The binder covered a surface formed by an exposed edge of the target's β-sheet, the strands beside it and the face of a neighbouring helix. The target was a bis(5'-nucleosyl)-tetraphosphatase (asymmetrical) from an unclassified member of Candidatus Omnitrophota, and the binder was a 66-residue minibinder. All the structures and effects described here were computed, each effect by comparing predicted interfaces, and none was measured.

Target sequence: MNKEFSAGAVIFKKESANIFFLIIYSSRNKIWGFPKGHLEQGETAKEAAIREIKEEVGFENLHFIDGFKEKVMYETTSKRPPFKGEKIEKYVTYFLCEIKNQDIIVDGREITDYKFLPLDKAERMIRFRNLAILLRRAYDFLQGM

Starting binder sequence: MELEEVLEFELRLRTKDGIKVFLVVIYRDEDTGELLADVFGDPDVSDNDMYTAAEKAKKVIDLLEQ

This is the structural model for those sequences.
């Protein structure tokens, strides 16, 4: 089975004692999730995450939280060349990133909405268990710092 | 896509760098009836460890379909 590789991040901000997670709406996939995208030739996962987050939501000053890197695999139907329409194994590396004092500028075509939500509300918006588990792991990681 | 969770289990792999733990969730796509695996590994697992875990998750799917 062919493999596709992507990278992205769980993004949060702090307001006083509260943590708010960024979730974004993909119009193509019709789901709430996290920014991510395919690795380009020669990129590390971290480089790809930085590039894709800037492209999708306009952030430039990401503060990567040391010690959080989650690797997930899931099977899906590819939506991009060269494997479009084929069942593939998708491998995604997720980092954990803090932002401060930055406006969101979604690309408006692939990503059409966003929210900053506390954990419980973000979990209710995320319908896929893999993304909900990732979010809970991110929250638990932050609480143990 | 509507997913129904069928099975969830912990996979423990002995690697050269010690025991690595993976969470495996097997879903049924309610539209197609197909079984699909999700795999979540410990922090800092290697890509090869993820490939091994994915292969083992797919073998569990094969057993479920017998």

In the starting model, the binder's third strand ran along the target's edge strand, with binder A37 and V39 making backbone hydrogen bonds to target E75 and M73. On one side of this pairing, a binder helix lay across the sheet near target F5, Y91 and E89. On the other, the binder's sheet faced the target helix carrying R129, N130, I133 and R137. Each mutant was built on the best design so far, the working design, and compared with it.

After L3M+V39K, the binder was predicted to bind far more loosely, and the starting sequence remained the working design. Binder L3 had rested against target F128, while V39 had both paired with the backbone of target M73 and touched its side chain. The mutant could not be placed reliably on the target, so there were no new contacts to read. A lysine in the middle of the strand pairing, beside a methionine, seems the harsher change, but the two substitutions were not separated.

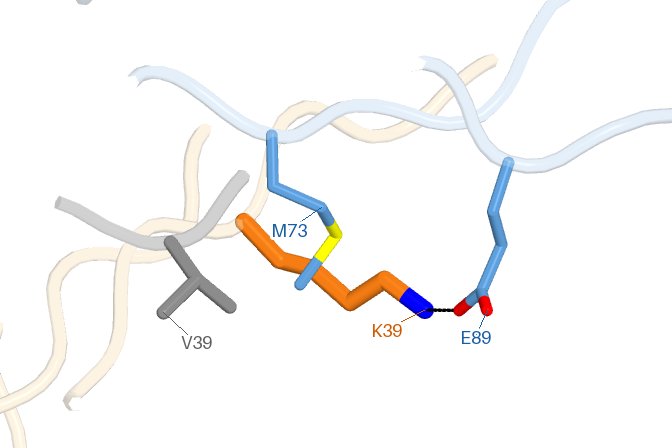
Binder V39K with target M73 and E89, showing, as in all the close-ups, the old side chain in gray, the new one in orange and target residues in blue. The close-ups each come from a single predicted structure, whose polar contacts are dashed; the text follows the consensus of the predictions, so the two can differ.

According to the prediction, Y51F made the binder better at holding the target, and it was carried forward. The tyrosine, on the binder's helix, had lain against target K3, F5 and Y91, and phenylalanine kept the same neighbours. The gain came even though binder A37 lost its backbone pairing with target E75. The contacts did not explain it, although a ring without a hydroxyl may be easier to bury against this largely aromatic patch.

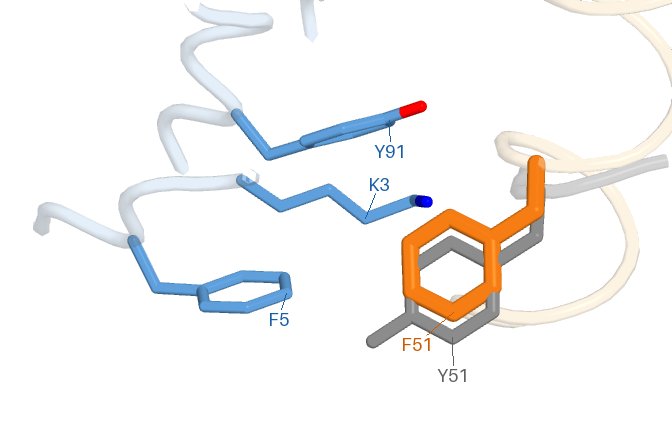
Binder Y51F with target K3, F5 and Y91.

For the G41A+S46G mutant, the computed strength of binding shrank sharply, and both substitutions were dropped. Binder G41, in the third strand, had made a backbone hydrogen bond to target R137. Alanine lost that bond and only grazed target E70, K71 and R137, and a new salt bridge from binder D42 to R137 did not compensate. Binder loop position 46 was at the fringe of target K71 with either residue. The methyl group may have crowded the strand, or the new glycine may have loosened the loop.

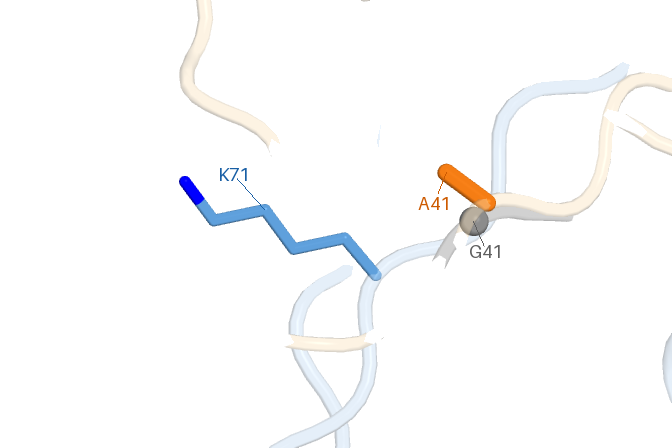
Binder G41A with target K71.

With A37L, the binder was predicted to bind more loosely, so alanine stayed. On paper the contacts improved: where alanine had offered only a backbone hydrogen bond to target E75, leucine kept it, restored the backbone pairing and leaned on target M73 and E75. Binder Y27 also gained a hydrogen bond to the backbone of target R129. None of this accounted for the loss, though a bulky nonpolar group may sit poorly against the glutamate.

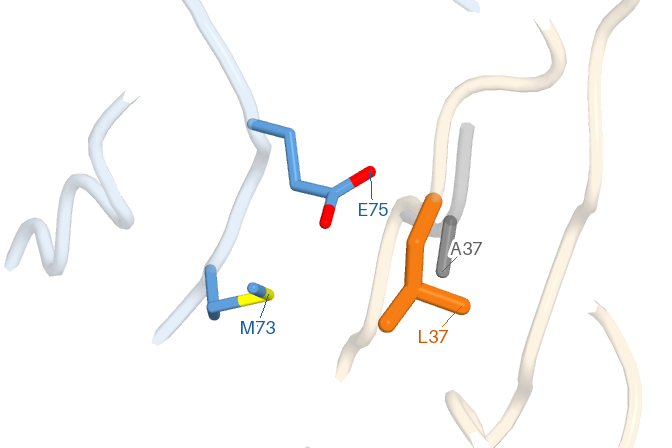
Binder A37L with target M73 and E75.

The prediction had F51L making the binder worse at holding the target, and it was discarded. Leucine still reached target K3 and Y91 but no longer met F5. Nearby, binder L35 and L36 picked up contacts with target K87, and L36 with E75, while binder E34 lost its salt bridge to K87. The simplest reading was that a shorter, branched side chain could not cover the patch as a flat ring did.

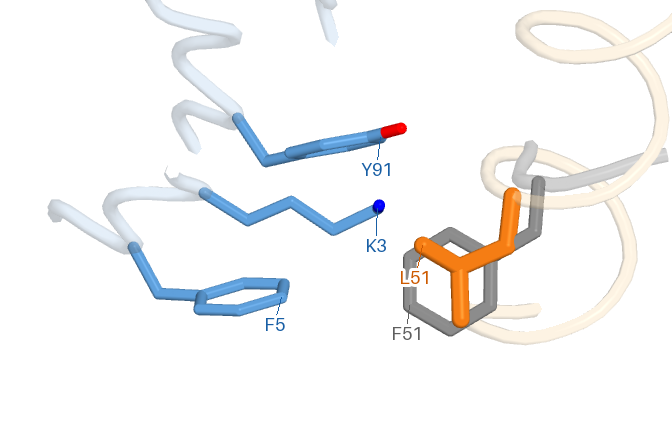
Binder F51L with target K3, F5 and Y91.

For L23F+D38I, the predicted strength of binding fell, and the working design was unchanged. Binder position 23, in the second strand, went from brushing target R129 and I133 to brushing R137. Binder D38 had been only loosely in touch with the target's edge strand and N130, whereas isoleucine settled against R129 and N130. Some contacts appeared elsewhere, including a salt bridge from binder K58 to target E75, but the salt bridge from binder E8 to R129 and the hydrogen bond from binder G41 to R137 both disappeared. A nonpolar branch may have disturbed this polar corner, although the phenylalanine could also have contributed.

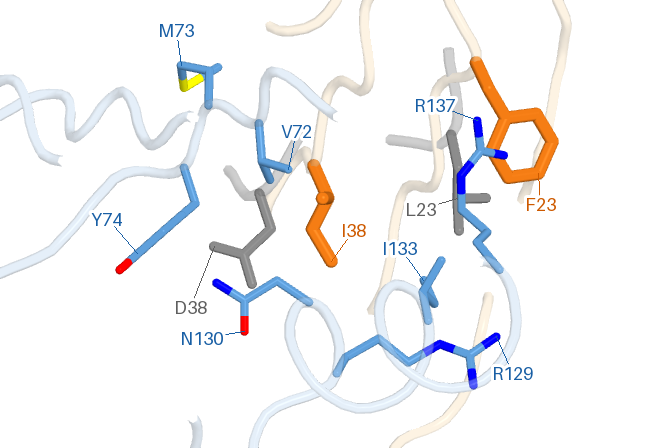
Binder D38I and L23F with target V72, M73, Y74, R129, N130, I133 and R137.

After F51M, the binder was again expected to bind more loosely, and phenylalanine was retained. Like leucine, methionine touched target K3 and Y91 and missed F5, and an added contact between binder L36 and target E75 did not make up for it. Since a longer, more flexible chain failed in the same way, the patch appeared to prefer an aromatic ring to hydrophobicity alone.

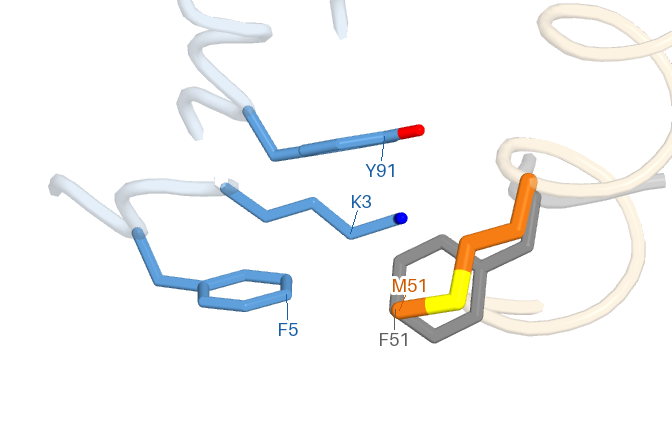
Binder F51M with target K3, F5 and Y91.

According to the prediction, F51K made the binder far worse at holding the target, and it too was set aside. The model gave no trustworthy arrangement of the complex. Lysine removed the ring that had met target F5 and Y91 and would have brought a positive charge close to target K3, which plausibly explains why it fared worse than the uncharged replacements.

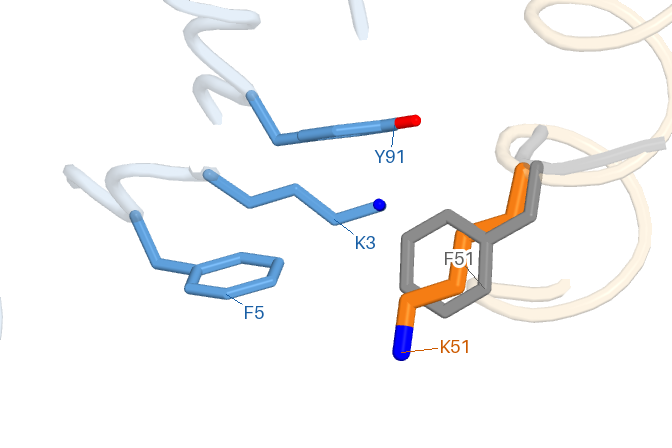
Binder F51K with target K3, F5 and Y91.

For the K58L mutant, the modelled strength of binding dropped steeply, so lysine was kept. From the binder's helix, K58 had formed a salt bridge with target E89. Leucine lay against both E75 and E89 of the target but could offer neither a countercharge. Binder G41 also lost its hydrogen bond to target R137, while binder L23, V25 and L36 gained contacts. Covering acidic groups with a nonpolar side chain was probably the main cost.

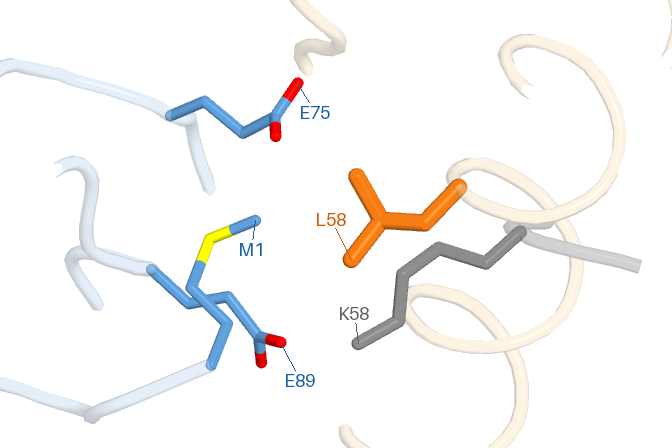
Binder K58L with target M1, E75 and E89.

After F40I, the binder was predicted to bind more tightly, and this mutant became the working design. Position 40 projects from the binder's third strand into the groove between the target's edge strand and helix. Isoleucine kept the contacts with target V72, I133, L134 and R137, and exchanged E70 for N130. Around it, binder L23 met target I133, V25 met target R129, and Y27 hydrogen-bonded to the R129 backbone. This suggested that the smaller side chain, whose β-branching also suits a strand, let the binder's sheet settle closer to the helix.

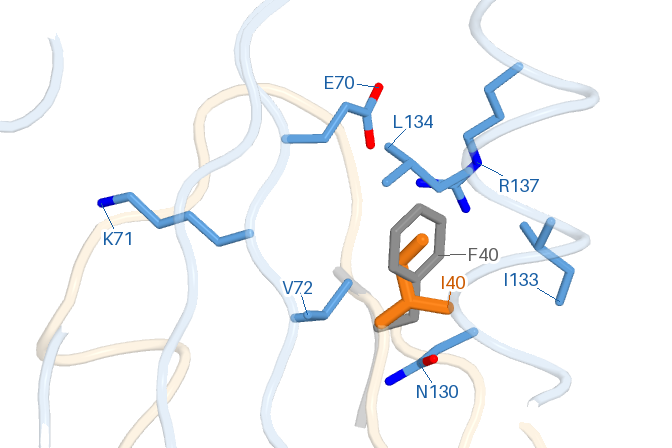
Binder F40I with target E70, K71, V72, N130, I133, L134 and R137.

By the prediction, E2D+D38S made the binder better at holding the target, and both substitutions joined the working design. Binder E2 had had no consistent partner, and aspartate there only skimmed target R127. At binder position 38, serine preserved the hydrogen bond that aspartate was by then making to target N130, and came to rest against target Y74. Binder E5 lost a salt bridge to target R129. A small polar group plausibly suits the space between Y74 and N130, but neither substitution was tried alone, so the credit belongs to the pair.

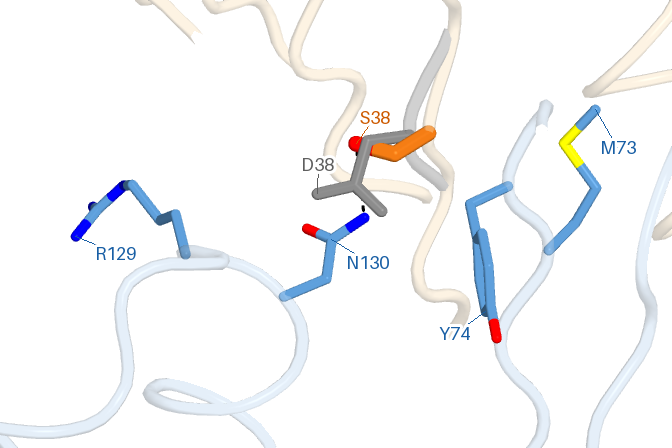
Binder D38S with target M73, Y74, R129 and N130.

For the L3W mutant, the computed strength of binding persisted much as it was, and leucine stayed. Tryptophan kept the contact that this first-strand position made with target F128 and extended it to R127. Both lie in a target loop at the rim of the interface, where extra bulk was apparently tolerated without being useful.

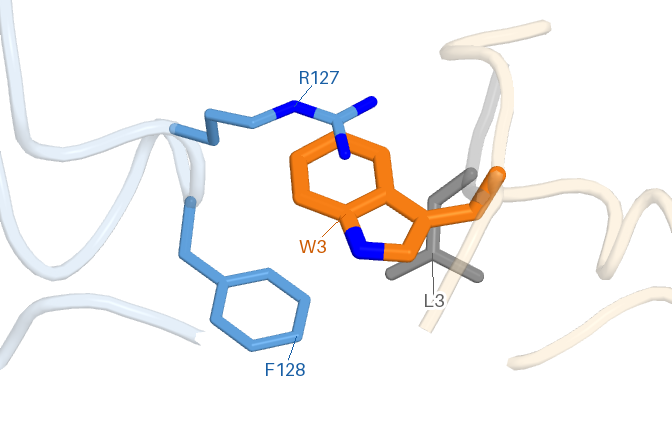
Binder L3W with target R127 and F128.

After L23F+L36D, the binder was expected to bind about as before, and the pair was not adopted. Either residue at binder position 23 touched target I133. Binder L36 had lain against target E75 and K87, and aspartate formed a salt bridge with K87 at the price of sitting near the like charge of E75. Binder S38 shifted from target Y74 toward F128, and binder G41 gained a backbone pairing with target K71. The attraction and repulsion at position 36 may have roughly cancelled.

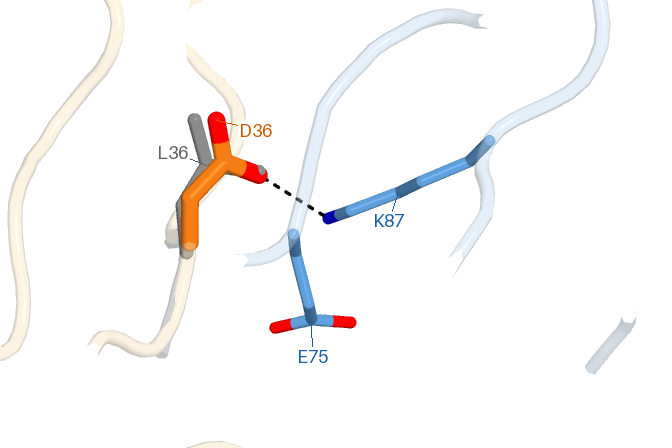
Binder L36D with target E75 and K87.

According to the prediction, M50Q+K58R left the binder no better or worse at holding the target, so the working design stood. In the binder's helix, M50 had spanned target K71, V72, M73 and Y91, and glutamine gave up V72 but hydrogen-bonded to the K71 backbone. Arginine at 58 moved the salt bridge from target E89 to E75 and came near the positive charge of target K87. Binder L35 and S38 lost hydrogen bonds to target K87 and N130, respectively. Set beside K58L, this suggested that a positive charge at 58 mattered more than which glutamate received it.

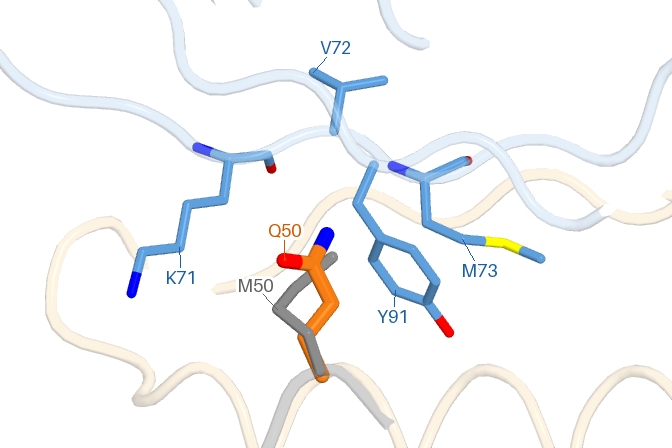
Binder M50Q with target K71, V72, M73 and Y91.

For the G41H mutant, the predicted strength of binding shrank greatly, and glycine was kept. The backbone hydrogen bond to target R137 survived, so that bond alone was evidently not enough. Binder D42 ended up near the like charge of target E70, and binder L35 and A37 lost contacts with target K87 and E75, although binder Y27 gained some with target R129 and N130. Together with the earlier mutant containing G41A, this pointed to a position where any side chain may upset the seating of the strand.

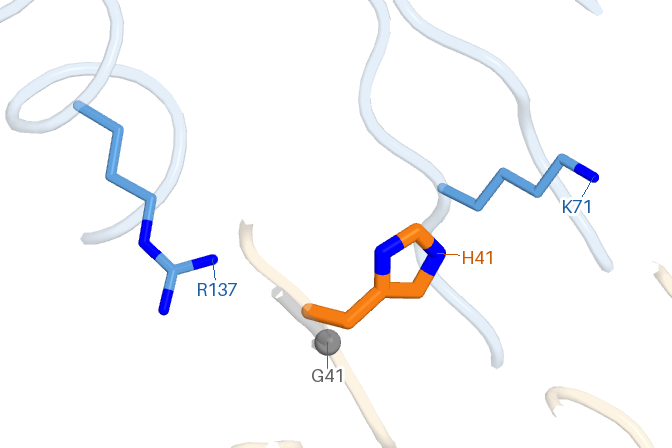
Binder G41H with target K71 and R137.

With I61V, the binder was predicted to bind much as before, and isoleucine was left in place. Both side chains, on the binder's helix, made only glancing contact with target E75, and the one other change was an added contact between binder K58 and target E89. Trimming a carbon from so peripheral a residue would be expected to matter little.

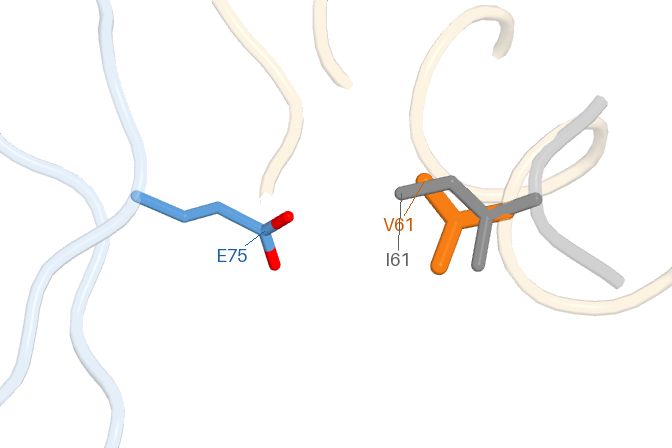
Binder I61V with target E75.

The best design overall was therefore the starting binder with E2D+D38S+F40I+Y51F. It was predicted to bind far better than the start, and its interface was modelled with confidence.

Final binder sequence: MDLEEVLEFELRLRTKDGIKVFLVVIYRDEDTGELLASVIGDPDVSDNDMFTAAEKAKKVIDLLEQ

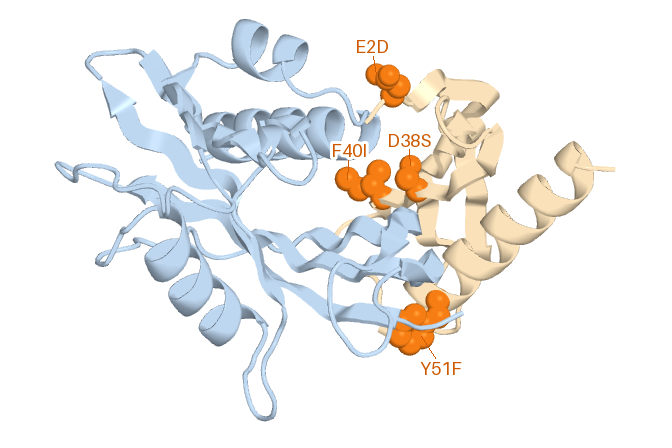
The final complex, with the target in pale blue, the binder in pale orange and the side chains that differ from the start as orange spheres.

For this target, the predictions favor a binder strand paired with the sheet edge at M73 and E75, with alanine at binder position 37, the valine left at 39 and glycine at 41. On the helix side, they favor isoleucine over phenylalanine at 40, in the groove lined by target V72, I133 and L134. A small hydrogen-bonding residue at 38 appears to suit target Y74 and N130, although serine was only tested together with E2D. On the sheet side, they favor an aromatic ring at 51 against target F5 and Y91, with phenylalanine the best of those tried, and a positive charge at 58 beside target E75 and E89. Binder positions 3, 23, 36, 50 and 61 tolerated some change without predicted gain. The things to avoid are added bulk at 37 or 41, a non-aromatic and especially a positively charged residue at 51, a nonpolar residue at 58 and, less certainly, lysine at 39 or isoleucine at 38.